# Mutations in a nanobody designed against a LIM domain protein

The target is a LIM domain protein from a flatworm (Platyhelminthes), and the sequence used may be only part of the full protein.

Target sequence: MFRDCYYSKFGERCGGCRKPITDAYITALEQPWHEDCFKCKDCGIKLTGRNFYAENGYLYCEKHHRRNLGMVCAACQEPISGNRCINALGNRYHPQHFVCTYCLRQLSTGTFKERLGKPYCDSCFRQLFG

Starting nanobody (VHH) sequence: QVQLQESGGGLVQPGGSLRLSCAASGRISPLSLLSWFRQAPGKEREFVATANLLDGATFYADSVQGRFTVSRDNAKNTVYLQMNSLKPEDTAVYYCAILTLSPSGEPKEYWGQGTQVTVSS

Modelled complex:
Amino acid sequence: MFRDCYYSKFGERCGGCRKPITDAYITALEQPWHEDCFKCKDCGIKLTGRNFYAENGYLYCEKHHRRNLGMVCAACQEPISGNRCINALGNRYHPQHFVCTYCLRQLSTGTFKERLGKPYCDSCFRQLFG
Amino acid sequence: QVQLQESGGGLVQPGGSLRLSCAASGRISPLSLLSWFRQAPGKEREFVATANLLDGATFYADSVQGRFTVSRDNAKNTVYLQMNSLKPEDTAVYYCAILTLSPSGEPKEYWGQGTQVTVSS
């Protein structure tokens, strides 16, 4: 009788801490969350209003989701999104961050030389290594 | 914005040593080169040494190779130039400079005011 209306809204448990929801909450993944529990497992940033990802019962921000998949730029350590990614020298890069070690000139649209695992533009390679 | 301040210059006898410091007053991205340049009176500014902040690679002009060492204190936002076996030809104003890339890949250049090094008997 009186408990049907009560349980339909206030009997739910937080998706993060599993404690009862008694106040403000966020709805995601078909369950409620305390505002302080709706955050990235790896860095604690609040996920309200952000893209978020669920893995093995935990939530992640874009940065740590892509880091967990190995989809980060080796130069800036930020996620690579979209369809533009440079695979070179055993790493992934944003096109604008695949650059000459000596002069920082972008290499993503041309040829490059390698020495000791580090990329160089042709002119710097000749200048430094002959 | 990044502001650079050199220190450690002075007068030294041939064969002596000095260590220059370049302190930065701002955040420096790892996508950066920290470089030292020098300019003697009546001459063009010339490259001395650089450090790539992402991978630690260092590069030196032929005239200083083996005598100068660039290094960084990660905790103090400071880069050093250790100058050993100094010669009169090393007399110049020494400048610290940073070339850095924005997240979009746009280069930005910042320069210090310079510090005088004089090598004379």

The site lies in the target's C-terminal half. It includes loop residues around Ala75 and from Val99 to Leu104, helical residues Gln96, His97 and Leu128, and strand residues Lys118 and Tyr120. All three CDRs of the 121-residue binder reach this surface. Numbering runs sequentially along each chain and follows no antibody scheme.

All structures and binding effects described here are computed predictions, not measurements. Each variant is made from, and compared with, the best design so far, called the parent sequence.

## L99K

The L99K variant brings no clear gain or loss in predicted binding. In CDR3, Leu99 rests against the target's Leu104. Lysine keeps that contact, plausibly through its long hydrocarbon stem, and adds a hydrogen bond to the backbone of the target's Cys103. The extra bond gives no evident advantage here, and the parent sequence stays as it is.

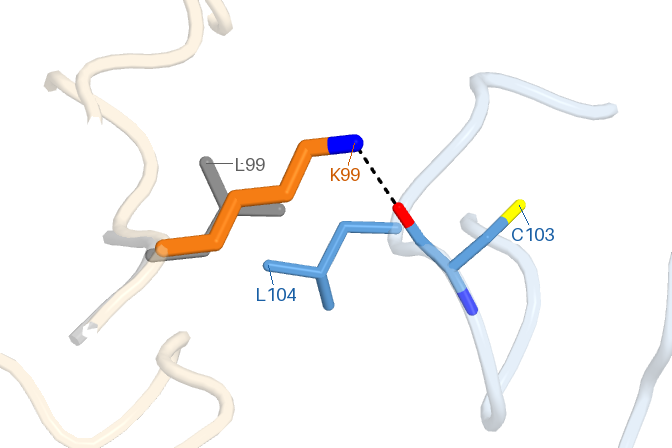
L99K beside target Cys103 and Leu104, with the old side chain in gray, the new one in orange and target residues in blue. In every panel, a dashed line is a polar contact in that particular model; a bond that most other predictions lack is treated as absent in the text.

## G105F

In the G105F variant, the modelled interaction with the target is greatly weakened. Gly105 in CDR3 only grazes the target's Gln96 and His97, and with phenylalanine there the binder cannot be placed reliably. The loop may need glycine's backbone freedom, or it may lack room for a ring. Gly105 stays.

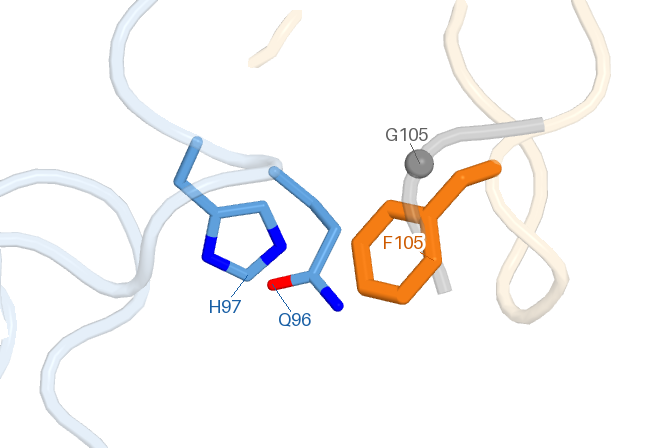
G105F with target Gln96 and His97.

## S32G

As a result of S32G, some predicted affinity is lost. Position 32 in CDR1 makes only glancing contact with the target's Leu104, whether serine or glycine, so the contacts do not explain the loss. One possibility is that glycine loosens the loop between the binder's Leu31 and Leu33, both of which touch the target. Serine is retained.

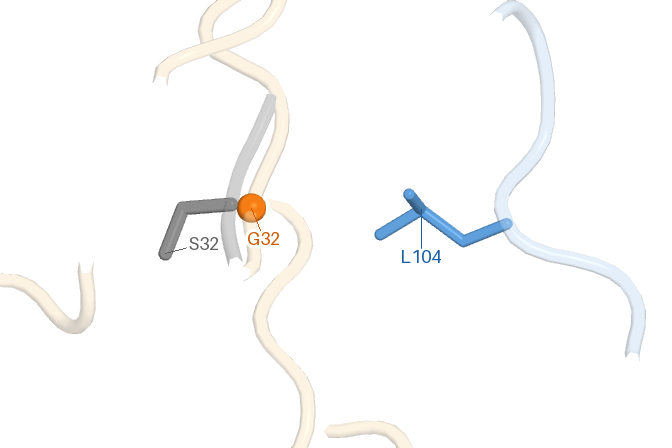
S32G with target Leu104.

## L33M

In terms of binding, L33M is expected to make the binder far inferior to the parent sequence. Leu33 in CDR1 lies against the target's Cys103 and Leu104, whereas the methionine variant has no dependable bound arrangement. Both side chains are hydrophobic, which suggests that leucine's branched shape matters as well. The mutation is discarded.

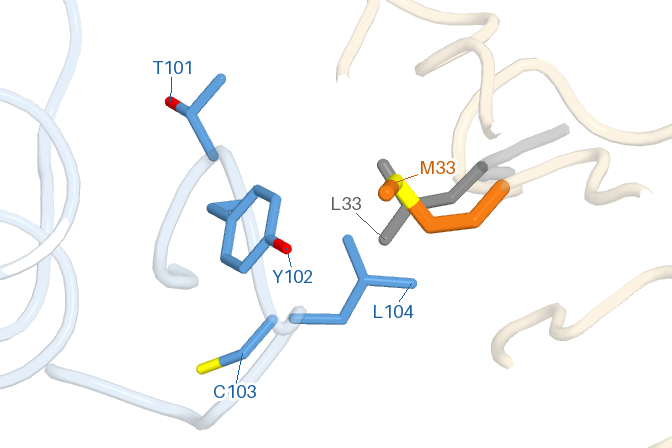
L33M with the target loop from Thr101 to Leu104.

## D55N

With D55N, predicted binding improves. Asp55 in CDR2 sits against the target's Lys118. Asparagine preserves this contact and adds a hydrogen bond to the target's Thr101. The amide is about the same size as the carboxylate but can donate hydrogen bonds, which appears to be worth more here than a negative charge beside the lysine. D55N enters the parent sequence.

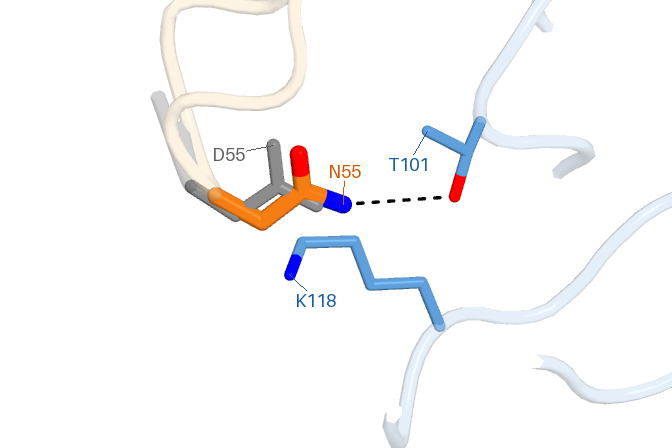
D55N with target Thr101 and Lys118.

## L31I and P103Y

The variant combining L31I and P103Y shows improved binding in the prediction. In CDR1, Ile31 touches the target's Ala75 and His97, just as leucine does. In CDR3, Tyr103 keeps proline's backbone hydrogen bonds to the target's Gln96 and His97, and also settles against target Glu78, His94 and His97.

An aromatic ring with a polar tip is a reasonable partner for histidine and glutamate, so the added surface may explain the gain. Neither mutation is tested alone, however, and the credit belongs to the pair. Both are carried forward.

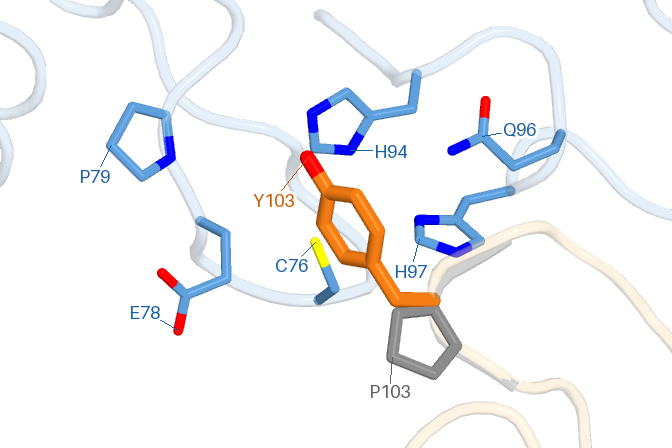
P103Y with target residues including Glu78, His94, Gln96 and His97.

## S32V

The S32V variant is one to drop, with far worse predicted binding. Ser32 in CDR1 hardly reaches the target's Leu104, yet valine leaves the binder without a trustworthy placement. Since glycine also does worse, this position may need serine's small size together with its hydroxyl, perhaps to support the shape of the loop.

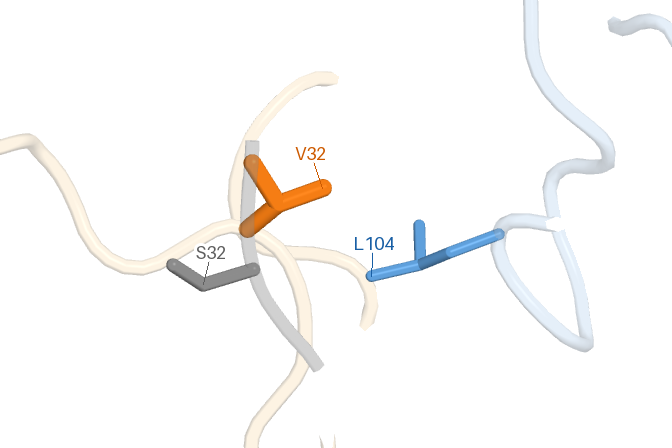
S32V laid onto the parent's pose, with target Leu104.

## F59D

In the F59D variant, the computed interaction is severely weakened. Phe59 in CDR2 nestles among the target's Thr101, Tyr102, Tyr120 and Leu128, and no convincing complex emerges with aspartate. The likely reason is that a short, charged side chain cannot cover this largely aromatic and hydrophobic patch, and is costly to remove from water. Phe59 is kept.

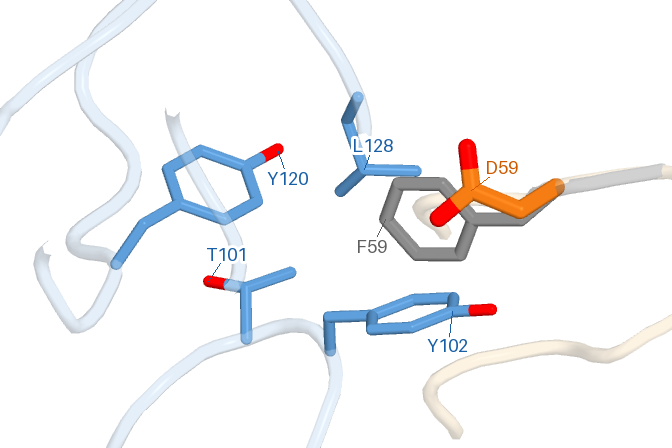
F59D laid onto the parent's pose, with target Thr101, Tyr102, Tyr120 and Leu128.

## N55W

As a result of N55W, predicted affinity falls. Tryptophan at this CDR2 position still touches the target's Thr101 and Lys118 and extends to its Ala74 and Tyr93, but the hydrogen bond to Thr101 is gone. Elsewhere, binder Ala57 loses contact with target Lys118, while binder Leu33 gains contact with target Tyr102.

The bulky ring seems to shift the fit, and its wider reach apparently does not make up for a well-placed polar bond. Asn55 remains.

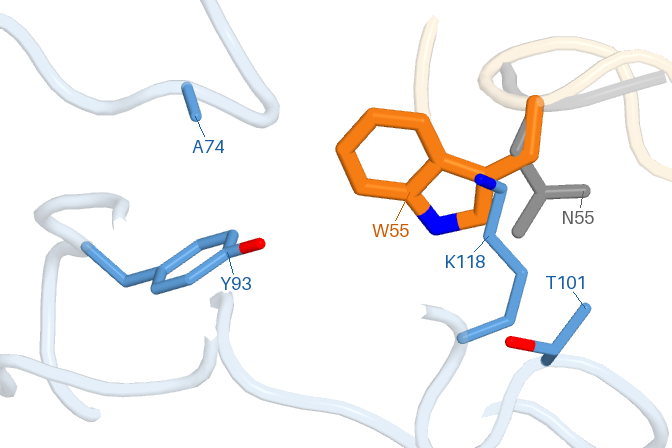
N55W with target Ala74, Tyr93, Thr101 and Lys118.

## N52P

For binding the target, N52P is predicted to leave the design much inferior to the parent sequence. Asn52 in CDR2 leans on the target's Thr101 and hydrogen-bonds to its backbone. With proline, the binder's position on the target becomes uncertain. Proline has no side-chain group to make that bond, and its ring may also distort CDR2. The mutation is not kept.

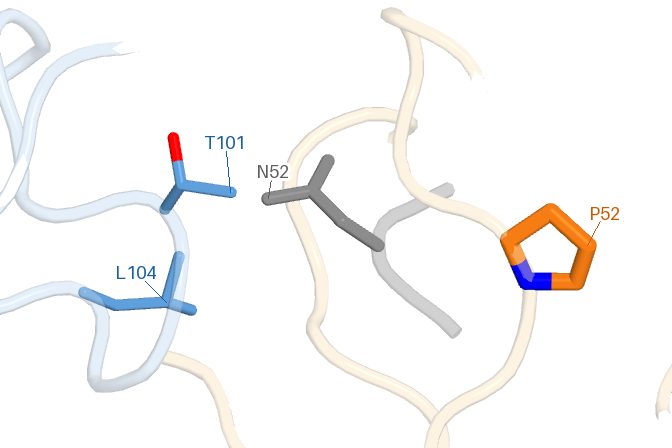
N52P laid onto the parent's pose, with target Thr101 and Leu104.

## L101W and Y103I

With L101W and Y103I together, predicted binding suffers badly. In the parent's CDR3, Leu101 fits against target Val99 and Leu104, while Tyr103 engages target Glu78, His94, Gln96 and His97. In the variant, Trp101 merely brushes Leu104, and Ile103 makes no consistent contact, so even the backbone hydrogen bonds at that position disappear.

Tryptophan may be too large for its spot, or the beta-branched isoleucine may reshape the loop. Their effects cannot be separated, and neither mutation is carried forward.

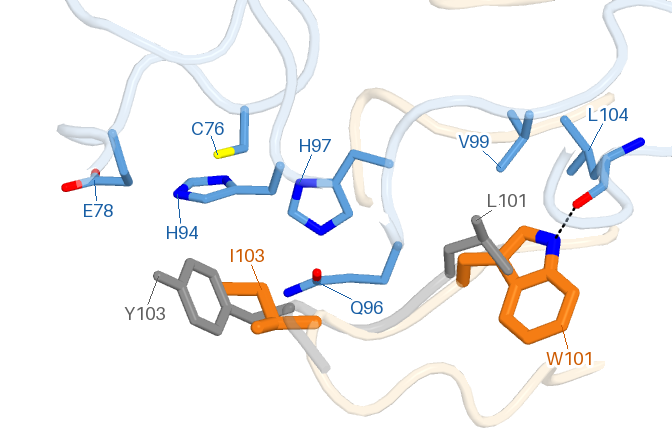
L101W and Y103I with target residues including Glu78, His94, His97, Val99 and Leu104.

## L33R and S102Q

The variant carrying L33R and S102Q shows sharply reduced binding in the model. In the parent, Leu33 of CDR1 contacts target Cys103 and Leu104, and Ser102 of CDR3 makes a backbone hydrogen bond to target His97. The variant yields no reliable complex to compare with these.

Arginine puts a long, charged group where even methionine fares poorly, so it is a plausible cause, but glutamine could also disturb CDR3. Both mutations are set aside.

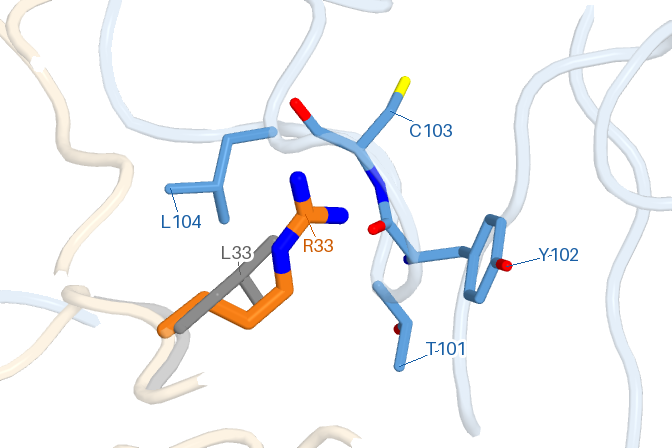
L33R laid onto the parent's pose, with the target loop from Thr101 to Leu104.

## I31Y

The I31Y variant is dropped, as it is predicted to bind far worse. Ile31 in CDR1 sits against the target's Ala75 and His97, and with tyrosine the binding mode is no longer well defined. Leucine and isoleucine both make these contacts, which suggests a space suited to a medium aliphatic side chain and too tight for a phenol ring.

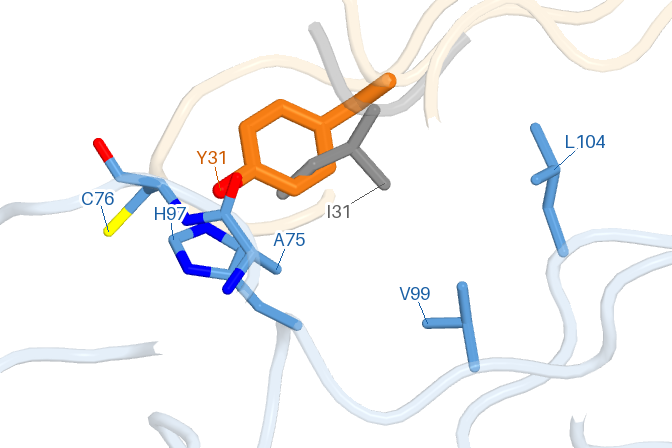
I31Y with target Ala75, Cys76, His97, Val99 and Leu104.

## N52K

In the N52K variant, the predicted interaction is much weaker. The mutation removes the CDR2 asparagine that bonds to the backbone of target Thr101, and no credible bound structure results. Lysine can donate hydrogen bonds, but it is longer and charged. Taken with the proline result, this points to a need for a short, neutral polar group. Asn52 stays.

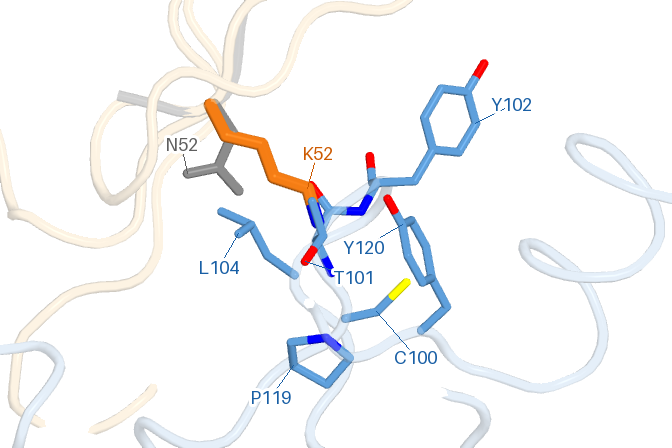
N52K laid onto the parent's pose, with target residues including Thr101, Tyr102, Leu104 and Tyr120.

## L99K with L31I, D55N and P103Y present

As a result of L99K on the current parent sequence, predicted affinity is gained. As before, Lys99 in CDR3 keeps leucine's contact with target Leu104 and adds a hydrogen bond to the backbone of target Cys103. Lysine's nonpolar stem and terminal amine suit these two roles.

The same contacts bring no clear benefit in the starting design, so they do not explain the different outcome. The mutations adopted in between may let the bond contribute more, although this is only an inference. L99K is kept.

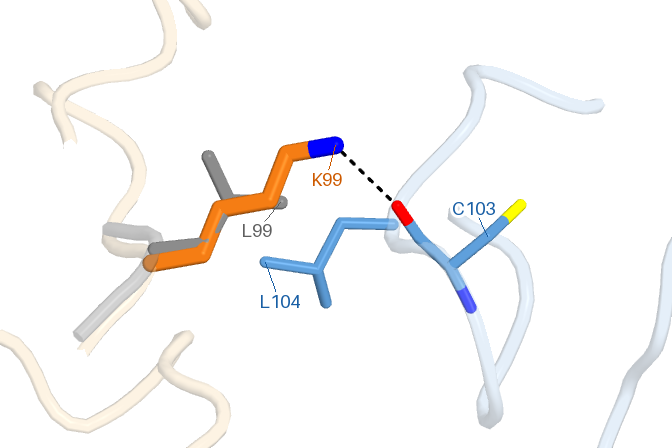
L99K in the later parent sequence, with target Cys103 and Leu104.

## Final design: L31I, D55N, L99K and P103Y

The best design overall carries these four mutations and is predicted to bind far better than the starting nanobody. Confidence in its modelled interface is moderate. In this complex, binder Tyr103 lies against target Glu78 and His94, and engages Gln96 and His97 through backbone hydrogen bonds.

Final sequence: QVQLQESGGGLVQPGGSLRLSCAASGRISPISLLSWFRQAPGKEREFVATANLLNGATFYADSVQGRFTVSRDNAKNTVYLQMNSLKPEDTAVYYCAIKTLSYSGEPKEYWGQGTQVTVSS

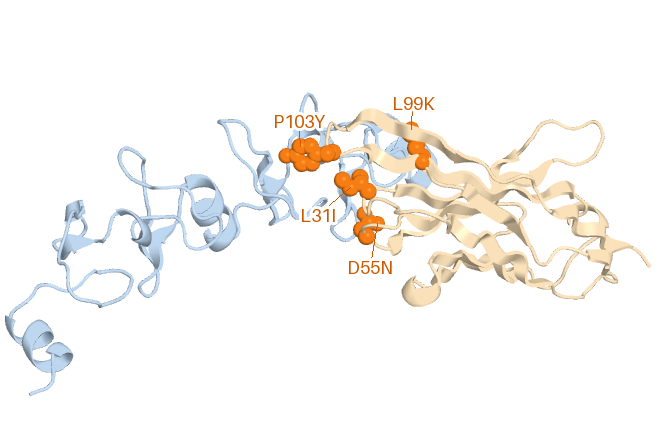
The whole final complex, with the target in pale blue, the binder in pale orange and the side chains that differ from the start as orange spheres.

## What the target wants from a binder

The predictions favor hydrophobic side chains of closely matched size. These are isoleucine or leucine at binder position 31 for target Ala75 and His97, leucines at 33 and 101 around target Leu104, and phenylalanine at 59 for the target's Tyr102, Tyr120 and Leu128 patch. Binder Leu54 and Ala57 also make contact but are never varied.

They also favor small, neutral amides at binder positions 52 and 55, both hydrogen-bonded to target Thr101. In CDR3, the preferred design keeps the backbone bonds from positions 102 and 103 to the target's Gln96 and His97 helix. It has tyrosine at 103, whose gain is seen only together with Ile31, and lysine at 99, which helps once the other mutations are present.

The predictions argue against large rings at binder positions 31, 55 and 105, aspartate at 59, proline or lysine at 52, and methionine at 33. The pairs L33R with S102Q and L101W with Y103I are also disfavored. Binder Ser32 and Gly105 are best left alone: they have little contact with the target, yet every replacement tried lowers predicted binding.